The target is TorS, the sensor of the TMAO reductase system from Cognatishimia; the sequence used here may represent just one of its domains.

Target sequence: MLDHQKINQLRNDLGAEGFAEIVDIFYEEVEEVFGRIQNDGASGTDMHFLKGSGANVGFAAFSKTCQIAEHSLNEGAQADLDAVRSSFYQSKQAFVAEFLEDQS

The binder was a 120-residue nanobody, numbered sequentially along its chain and not by an antibody scheme.

Starting nanobody: EVQLVESGGGLVQPGGSLRLSCTTSTSVSKLLAAGWYRQAPGKQRELVASIRRRGRKNYADSMKGRFTISRDNARNTVFLEMNNLTTEDTAVYYCNAERFSAYSGTPEYWGQGTQVTVSS

Modelled complex:
């Protein structure tokens, strides 16, 4: 679900405060996309953005789900947007439990 | 793409005060950090003050106690309050911002600068 090596590297590189700040921004960026696609529908570009964003912060399962959705949309098919949202919130819950409760 | 527009510079007497403003084209809440740098003639650009997304402030040692950085998220504005100014504070003051995106990294943005001149 999570790329632990990537996340630990980011925490080490940025410190606890810097890491928490980029995660806050990542969450906001994803929620903004979710809000827009709820109203306007999703594009392959939206999923590409979410895929890359997730990979970069270590949300590996979310990134993979976005990659599948991206491929479906680029082929002119419908994407499973409920799976995309569900994967994000499941990853967020796991992330809080595994990383943000440990401030050292 | 973030545009930064400074205002509030000008001529002030020694001992006087100025408030610089930096208005951002995106929400201030999306910035990882924002701050002020200055450059006097013949000198390198130096940090004056910065404020991080979660509110931690950092000041260059020579500015502590005289300068205060703050932000107003509702107005997308970062402020620098400058008090007890001396002629050595004469410089162009630049707004700087770091916008983090998980997709693209942390590009930096700079304003055009505003002149502060401290003179009798």
């Amino acid at each position: 679900m999570l790329d632990h090596q990537k996340i630990n590297q980011l925490r080490n590189d940025l410190g606890a405060e810097g890491f928490a700040e980029i995660v806050d921004i990542f969450y906001e960026e994803v929620e903004e996309v979710f809000g827009r696609i709820q109203n306007d529908g999703a594009s392959g570009t939206d999923m590409h953005f979410l895929k890359g964003s997730g990979a970069n912060v270590g949300f590996a399962a979310f990134s993979k789900t976005c990659q599948i959705a991206e491929h479906s949309l680029n082929e002119g098919a419908q994407a499973d947007l409920d799976a995309v949202r569900s994967s994000f919130y499941q990853s967020k819950q796991a992330f809080v439990a595994e990383f943000l409760e440990d401030q050292s | 793409e973030v545009q930064l527009v400074e205002s509030g510079g000008g001529l002030v007497q020694p001992g006087g005060s100025l408030r610089l403003s930096c208005t951002t084209s995106t929400s201030v809440s999306k910035l990882l950090a924002a701050g002020w740098y200055r450059q006097a003639p013949g000198k390198q650009r130096e940090l004056v003050a910065s404020i991080r997304r979660r509110g931690r402030k950092n000041y260059a040692d020579s500015m502590k106690g005289r300068f205060t950085i703050s932000r107003d998220n509702a107005r997308n504005t970062v402020f620098l309050e400058m008090n007890n100014l001396t002629t050595e504070d004469t410089a162009v003051y630049y707004c700087n911002a770091e916008r983090f995106s998980a997709y693209s990294g942390t590009p930096e943005y700079w304003g055009q600068g505003t002149q502060v001149t401290v003179s009798s």

The site on TorS was helical. An acidic stretch, with E17, E21, D24, E28, E29 and E32, ran alongside hydrophobic I22, I25 and F26, and neighboured a patch formed by H48, F49, G52, S53 and N56. The nanobody's CDR1 and CDR2 loops faced the acidic stretch, while CDR3 extended onto the patch.

All structures here were computed, and every outcome reflects a prediction about the interface, not a measured affinity. Each variant was built on and compared with the parent sequence, meaning the best design up to that point. Swaps always refer to nanobody residues.

## Variant 1: Y103F

Y103F, in CDR3, left predicted affinity about the same. The tyrosine had lain against the target's H48, F49 and G52, hydrogen bonding to H48 and, through backbone contacts, to S53 and N56. Phenylalanine kept the packing without those bonds, which suggested that the ring mattered more than its hydroxyl. The parent sequence kept Y103.

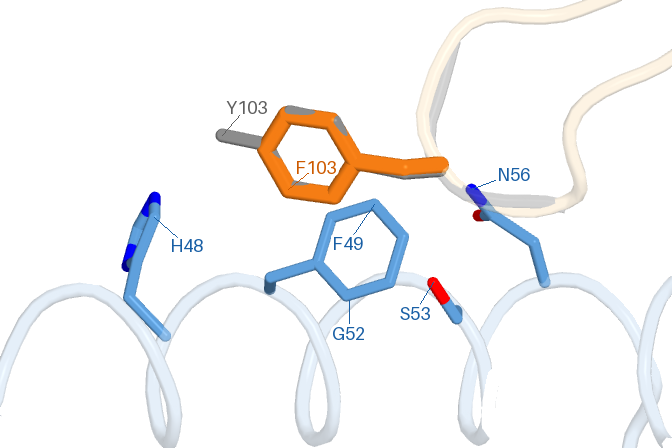
Y103F beside target H48, F49, G52, S53 and N56, with the old side chain gray, the new one orange and the target's residues blue. Only one of the repeated predictions is pictured each time, with dashes for its possible hydrogen bonds; only those that persist from model to model count as bonds in the text.

## Variant 2: S101D

S101D, also in CDR3, brought a predicted loss. Serine had hydrogen bonded to the target's E29, whereas aspartate put a negative charge beside it, probably causing repulsion. The binder's A102 also lost its contacts with target F26 and E29. New contacts, including a salt bridge from binder R99 to E29, did not compensate, and the swap was dropped.

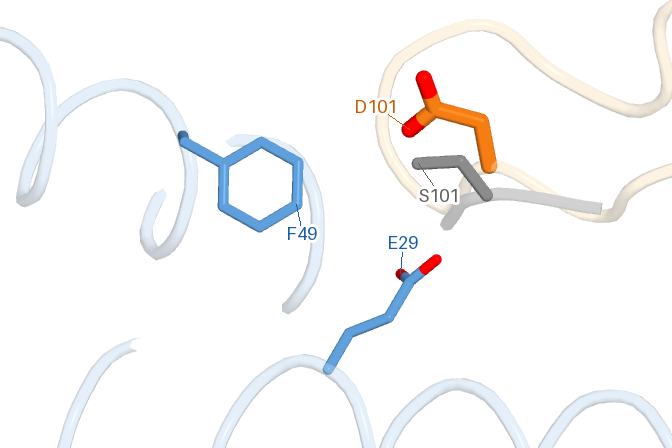
S101D with the target's E29 and F49.

## Variant 3: K30W

With K30W in CDR1, the modelled interaction got weaker. Lysine had formed a salt bridge with the target's E32, and tryptophan merely rested against that residue. A large neutral ring was apparently a poor substitute for a complementary charge, so K30 stayed.

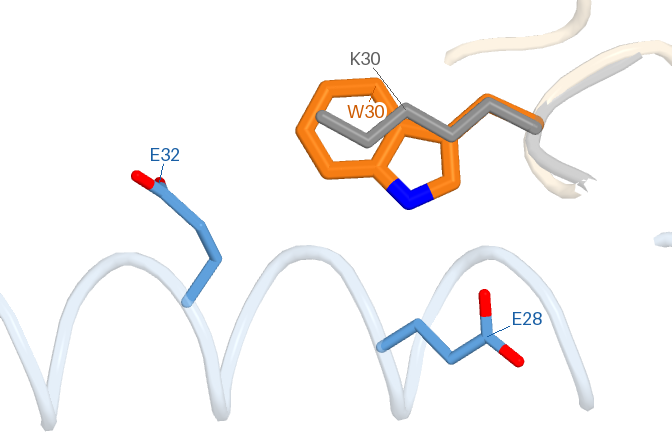
K30W near the target's E28 and E32.

## Variant 4: R53Y

Predicted affinity increased with R53Y in CDR2. Arginine had formed salt bridges with target D24 and E28 while lying across E21, D24 and I25. Tyrosine covered the same residues and hydrogen bonded to E28, and the binder's R52 gained a salt bridge to target E17. A rigid ring may have suited this partly hydrophobic surface better than a flexible charged chain. This variant became the parent sequence.

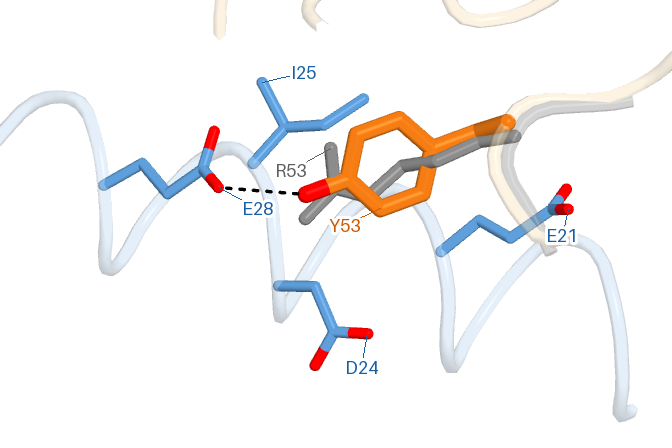
R53Y against the target's E21, D24, I25 and E28.

## Variant 5: Y53R and F100M

Combining Y53R in CDR2 with F100M in CDR3 produced a large predicted loss. The nanobody could not be placed reliably, so its new contacts were unknown. Because Y53R restored the original arginine, this variant differed from the starting design only by F100M, which pointed to that swap. Phenylalanine had covered target I22 and I25, and flexible methionine may have fitted them less well. Neither swap was kept.

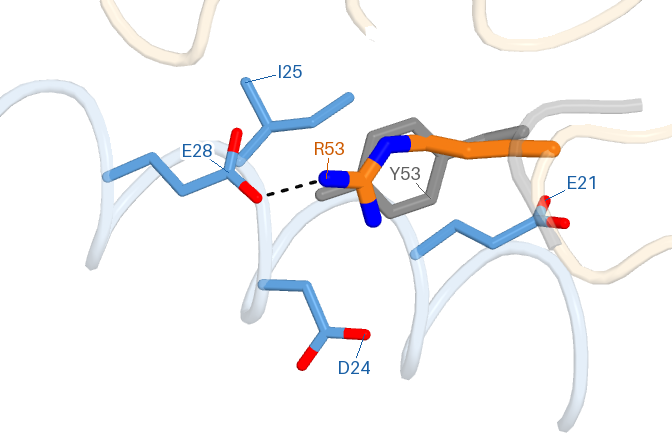
Y53R with the target's E21, D24, I25 and E28.

## Variant 6: R52K and A102R

The modelled interaction got much weaker with R52K in CDR2 and A102R in CDR3, and no dependable binding arrangement emerged. R52 had formed salt bridges with target E17 and E21, while A102 had nestled against target F26 and S53. Lysine might not reproduce arginine's reach, and arginine might not fit in alanine's space, but the effects could not be separated. Both swaps were discarded.

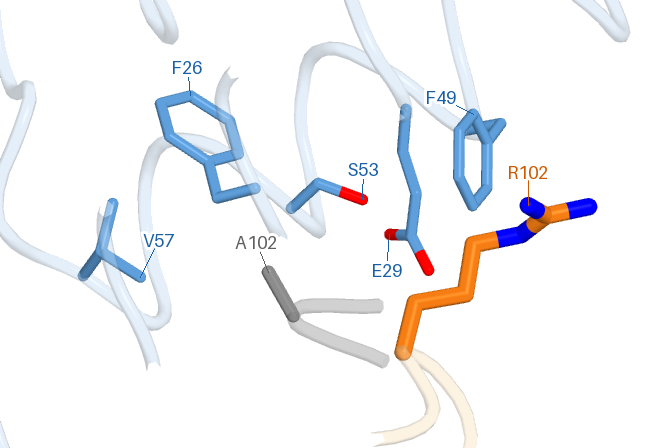
A102R among the target's F26, E29, F49, S53 and V57.

## Variant 7: Y103R

Y103R lowered predicted affinity. Arginine preserved the hydrogen bonds to target H48 and N56 and still touched F49 and G52, but it no longer packed against H48. Since phenylalanine had been tolerated, the likely cost was the missing aromatic surface. Y103 remained.

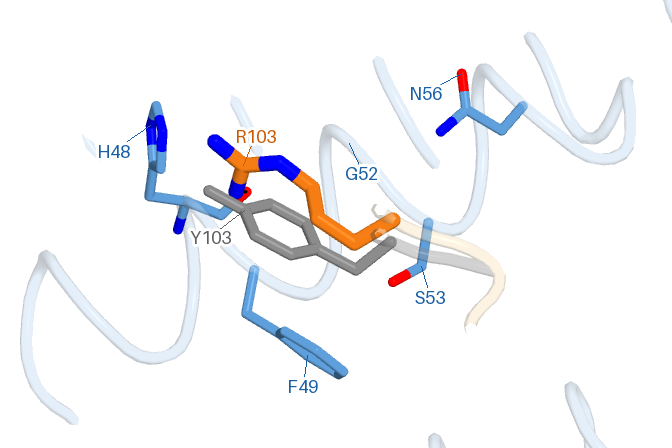
Y103R beside the target's H48, F49, G52, S53 and N56.

## Variant 8: R52G

A large predicted loss followed R52G, leaving the nanobody's position uncertain. Glycine had no side chain to replace arginine's salt bridges with target E17 and E21 or its packing against E21. It may also have made CDR2 more flexible. The parent sequence was unchanged.

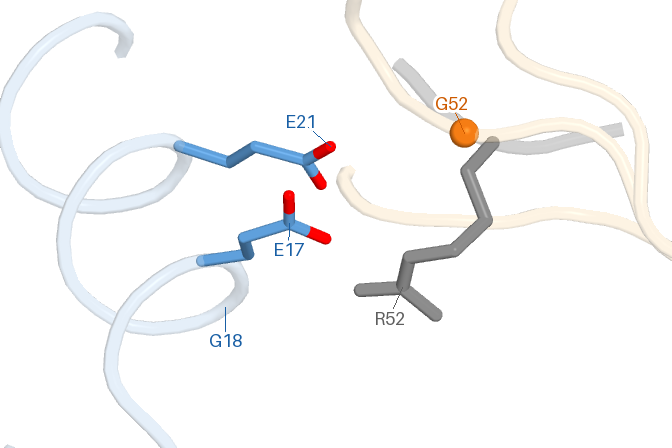
R52G near the target's E17, G18 and E21.

## Variant 9: S101R

S101R made the modelled interaction stronger. Serine's hydrogen bond to the target's E29 gave way to a salt bridge. Together with the aspartate result, this suggested a simple preference at position 101: negative charge was unfavorable, a neutral hydroxyl was workable, and positive charge was best. R101 joined Y53 in the parent sequence.

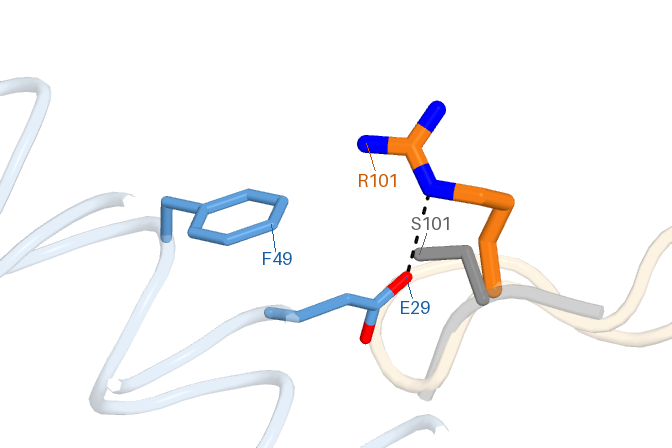
S101R with the target's E29 and F49.

## Variant 10: Y103R

Y103R, now on the parent sequence containing R101, gave a predicted loss. Arginine again hydrogen bonded to target H48 without packing against it, and a backbone hydrogen bond to S53 disappeared too. The apparent preference for a ring thus held in both backgrounds, and tyrosine was retained.

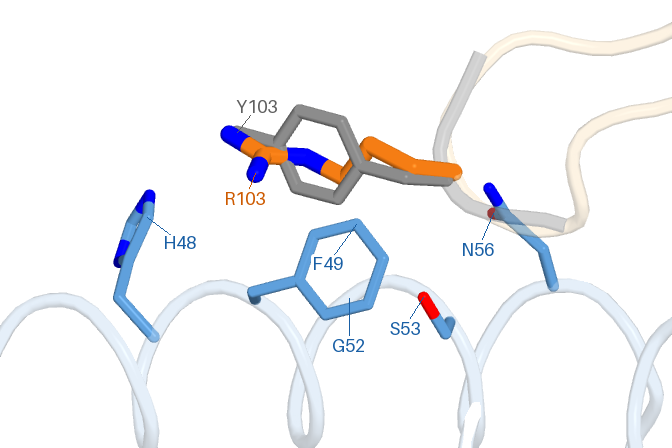
Y103R with target residues H48, F49, G52, S53 and N56.

## Variant 11: L32S

Predicted affinity decreased sharply with L32S in CDR1. Leucine had sat against the target's E21, I22 and I25, sharing the isoleucines with the binder's F100. The variant yielded no trustworthy model of the complex, but small, polar serine would plausibly have left that hydrophobic surface poorly covered. L32 stayed.

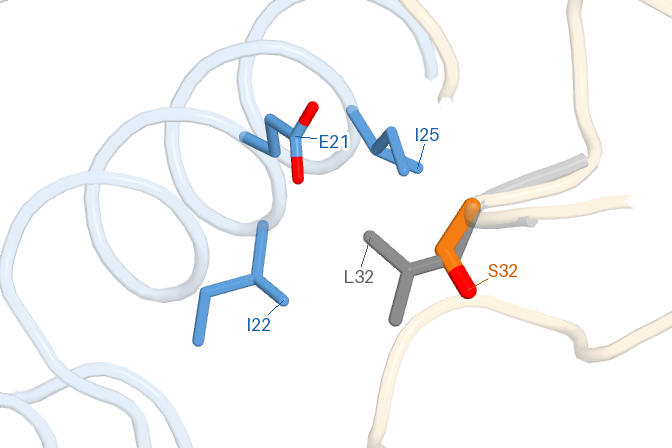
L32S, overlaid on the earlier design's pose, with the target's E21, I22 and I25.

## Variant 12: R52G

On the current parent sequence, R52G made the modelled interaction far weaker. This time the model showed glycine only grazing target E21, with the salt bridges to E17 and E21 gone. The binder's L32 also lost contact with E21, suggesting that R52 helped seat neighbouring residues as well as supplying charge. The swap was rejected.

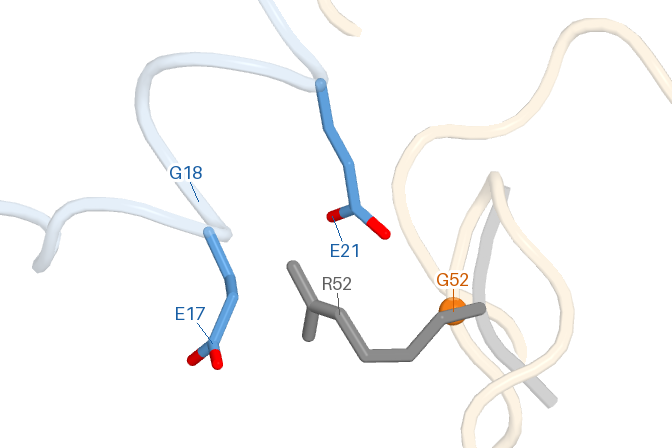
R52G beside the target's E17, G18 and E21.

## Variant 13: R54Y

R54Y, in CDR2, made no appreciable difference to predicted affinity. Arginine had touched target A20 and E21 and formed a salt bridge with D24. Tyrosine packed against these residues and hydrogen bonded to D24 and the backbone of A20. Meanwhile, binder Y53 traded its packing on D24 for a backbone hydrogen bond to E21. The changes seemed to balance, and R54 was retained.

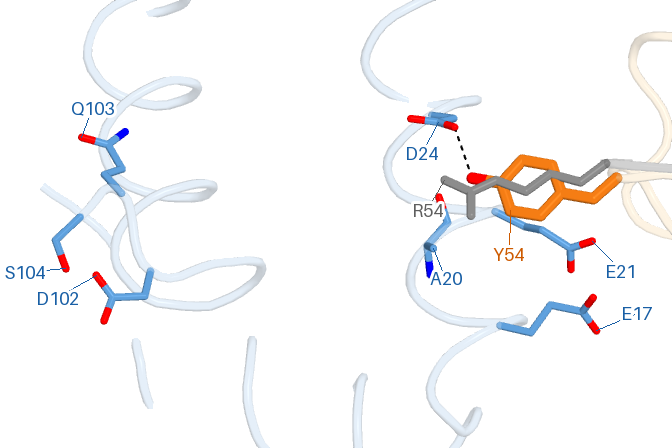
R54Y near the target's E17, A20, E21 and D24.

## Variant 14: R54A

The modelled interaction held steady with R54A. Alanine lost the contacts with target A20 and D24 but kept the packing and backbone hydrogen bond to E21, while binder Y53 picked up a hydrogen bond to D24. Unlike R52, this arginine appeared dispensable. With no predicted gain, the swap was not adopted.

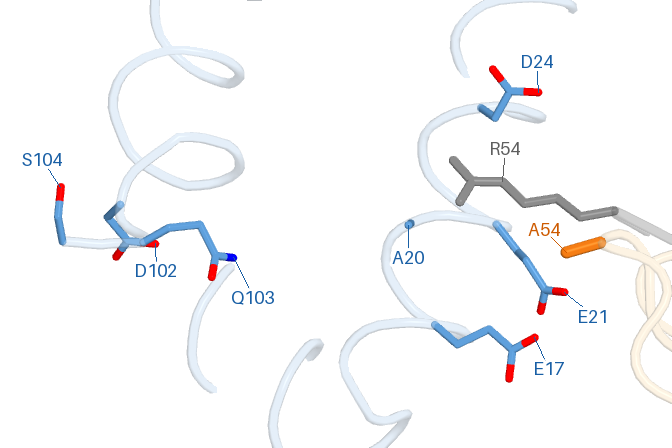
R54A near the target's E17, A20, E21 and D24.

## Variant 15: R54E

R54E caused a large predicted loss, with no reliable placement of the nanobody. Losing arginine's salt bridge was an unlikely explanation, since alanine had been tolerated. More probably, glutamate was repelled by the target's E21 and D24. It was not carried forward.

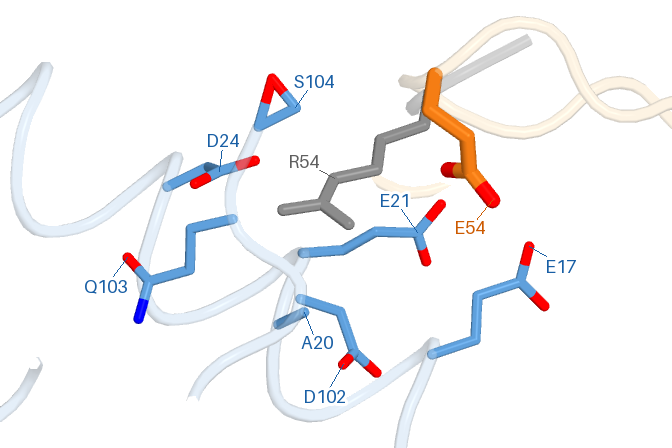
R54E, overlaid on the earlier design's pose, near the target's E17, A20, E21 and D24.

## Variant 16: R56A and Y103G

Pairing R56A in CDR2 with Y103G in CDR3 cut predicted affinity steeply. Target E17 lost its salt bridges with both R56 and R52. At the other end, glycine abandoned target H48, F49 and G52 and scarcely reached N56, while binder A102 lost contact with F26. With both ends of the interface disturbed, neither swap could be singled out, and neither was kept.

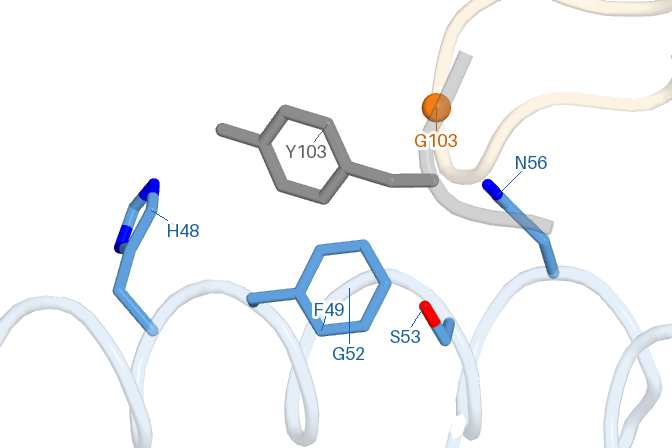
Y103G beside the target's H48, F49, G52, S53 and N56.

## Variant 17: R54Y and P107T

R54Y together with P107T in CDR3 gave a predicted gain. Y54 made the same contacts with target A20, E21 and D24 as in variant 13, and neither proline nor threonine at 107 touched the target consistently. Because R54Y alone had been neutral, P107T appeared to contribute, either by itself or in combination. The contacts did not explain how, though altered loop flexibility was a possibility. Both swaps entered the parent sequence.

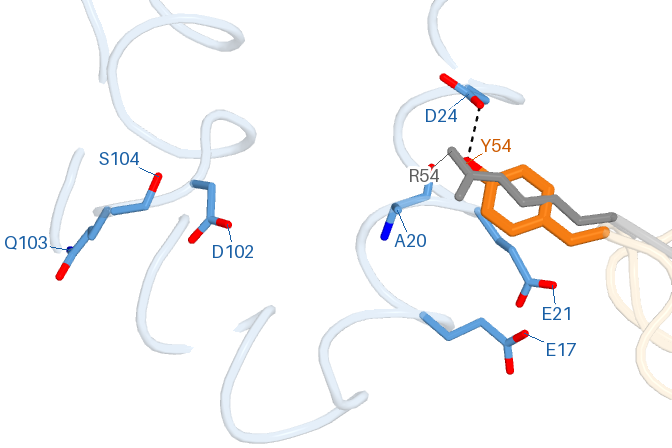
R54Y with target residues E17, A20, E21 and D24.

## Variant 18: Y54F

Predicted affinity was essentially unchanged by Y54F. Phenylalanine kept the packing and the backbone hydrogen bond to target E21, but lost the hydroxyl's bonds to A20 and D24. Binder Y53 switched its hydrogen bond from target E28 to D24, perhaps compensating. The hydroxyl seemed optional, and Y54 stayed.

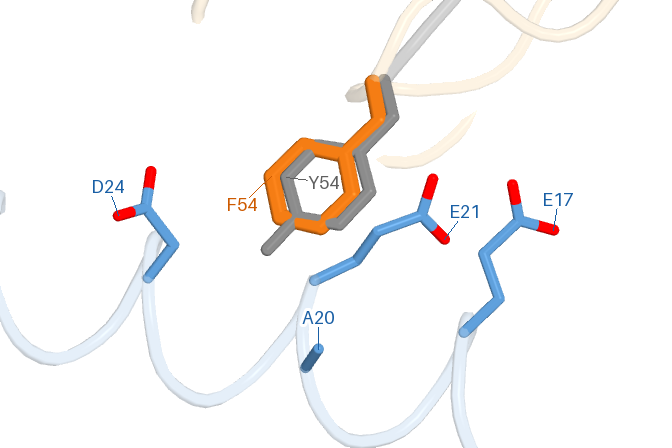
Y54F near the target's E17, A20, E21 and D24.

## Variant 19: A102V

A102V weakened the modelled interaction greatly. Valine kept alanine's contacts, including backbone hydrogen bonds to target E29 and N56, and added packing against E29. Elsewhere, however, binder L32 lost contact with target I25, and binder Y53 and Y103 lost backbone hydrogen bonds to E21 and S53, respectively. The branched side chain probably wedged the surfaces apart, and A102 was kept.

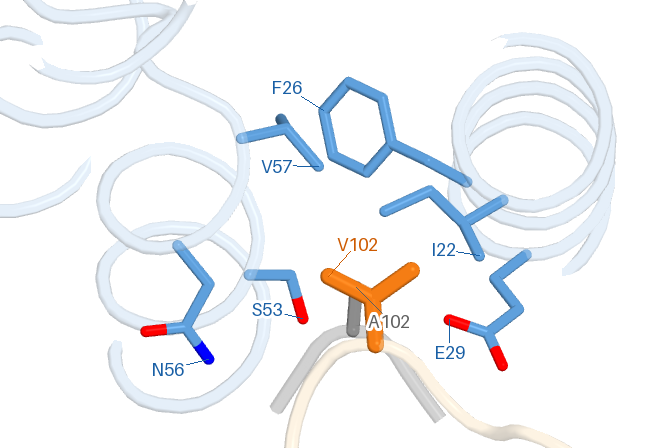
A102V among the target's I22, F26, E29, S53, N56 and V57.

## What the target favored

The best design was variant 17, carrying R53Y, R54Y, S101R and P107T. Its interface was modelled with confidence and represented a large predicted gain over the start.

Final nanobody: EVQLVESGGGLVQPGGSLRLSCTTSTSVSKLLAAGWYRQAPGKQRELVASIRYYGRKNYADSMKGRFTISRDNARNTVFLEMNNLTTEDTAVYYCNAERFRAYSGTTEYWGQGTQVTVSS

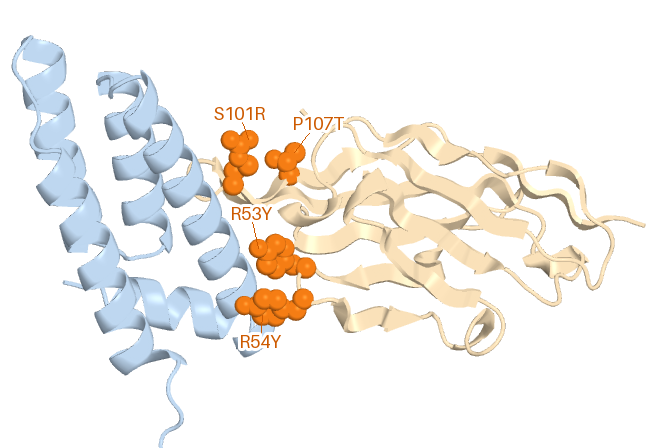
The final complex, with the target pale blue, the binder pale orange and side chains that differ from the start as orange spheres.

The predictions favored a hydrophobic centre flanked by well-placed positive charges. Binder L32 and F100 covered the target's isoleucines, while K30, R52 and R101 paired with target E32, E17 and E21, and E29, respectively. R56 also met E17, although it was never changed alone. Tyrosine outperformed arginine at binder position 53, position 103 preferred an aromatic ring, and position 102 appeared to need a side chain as small as alanine. Position 54 accepted arginine, alanine or an aromatic residue.

The predictions argued against acidic residues at binder positions 54 and 101, extra bulk at 102, replacing the aromatic rings at 100 and 103 with flexible chains, and stripping away the side chains of L32 or R52.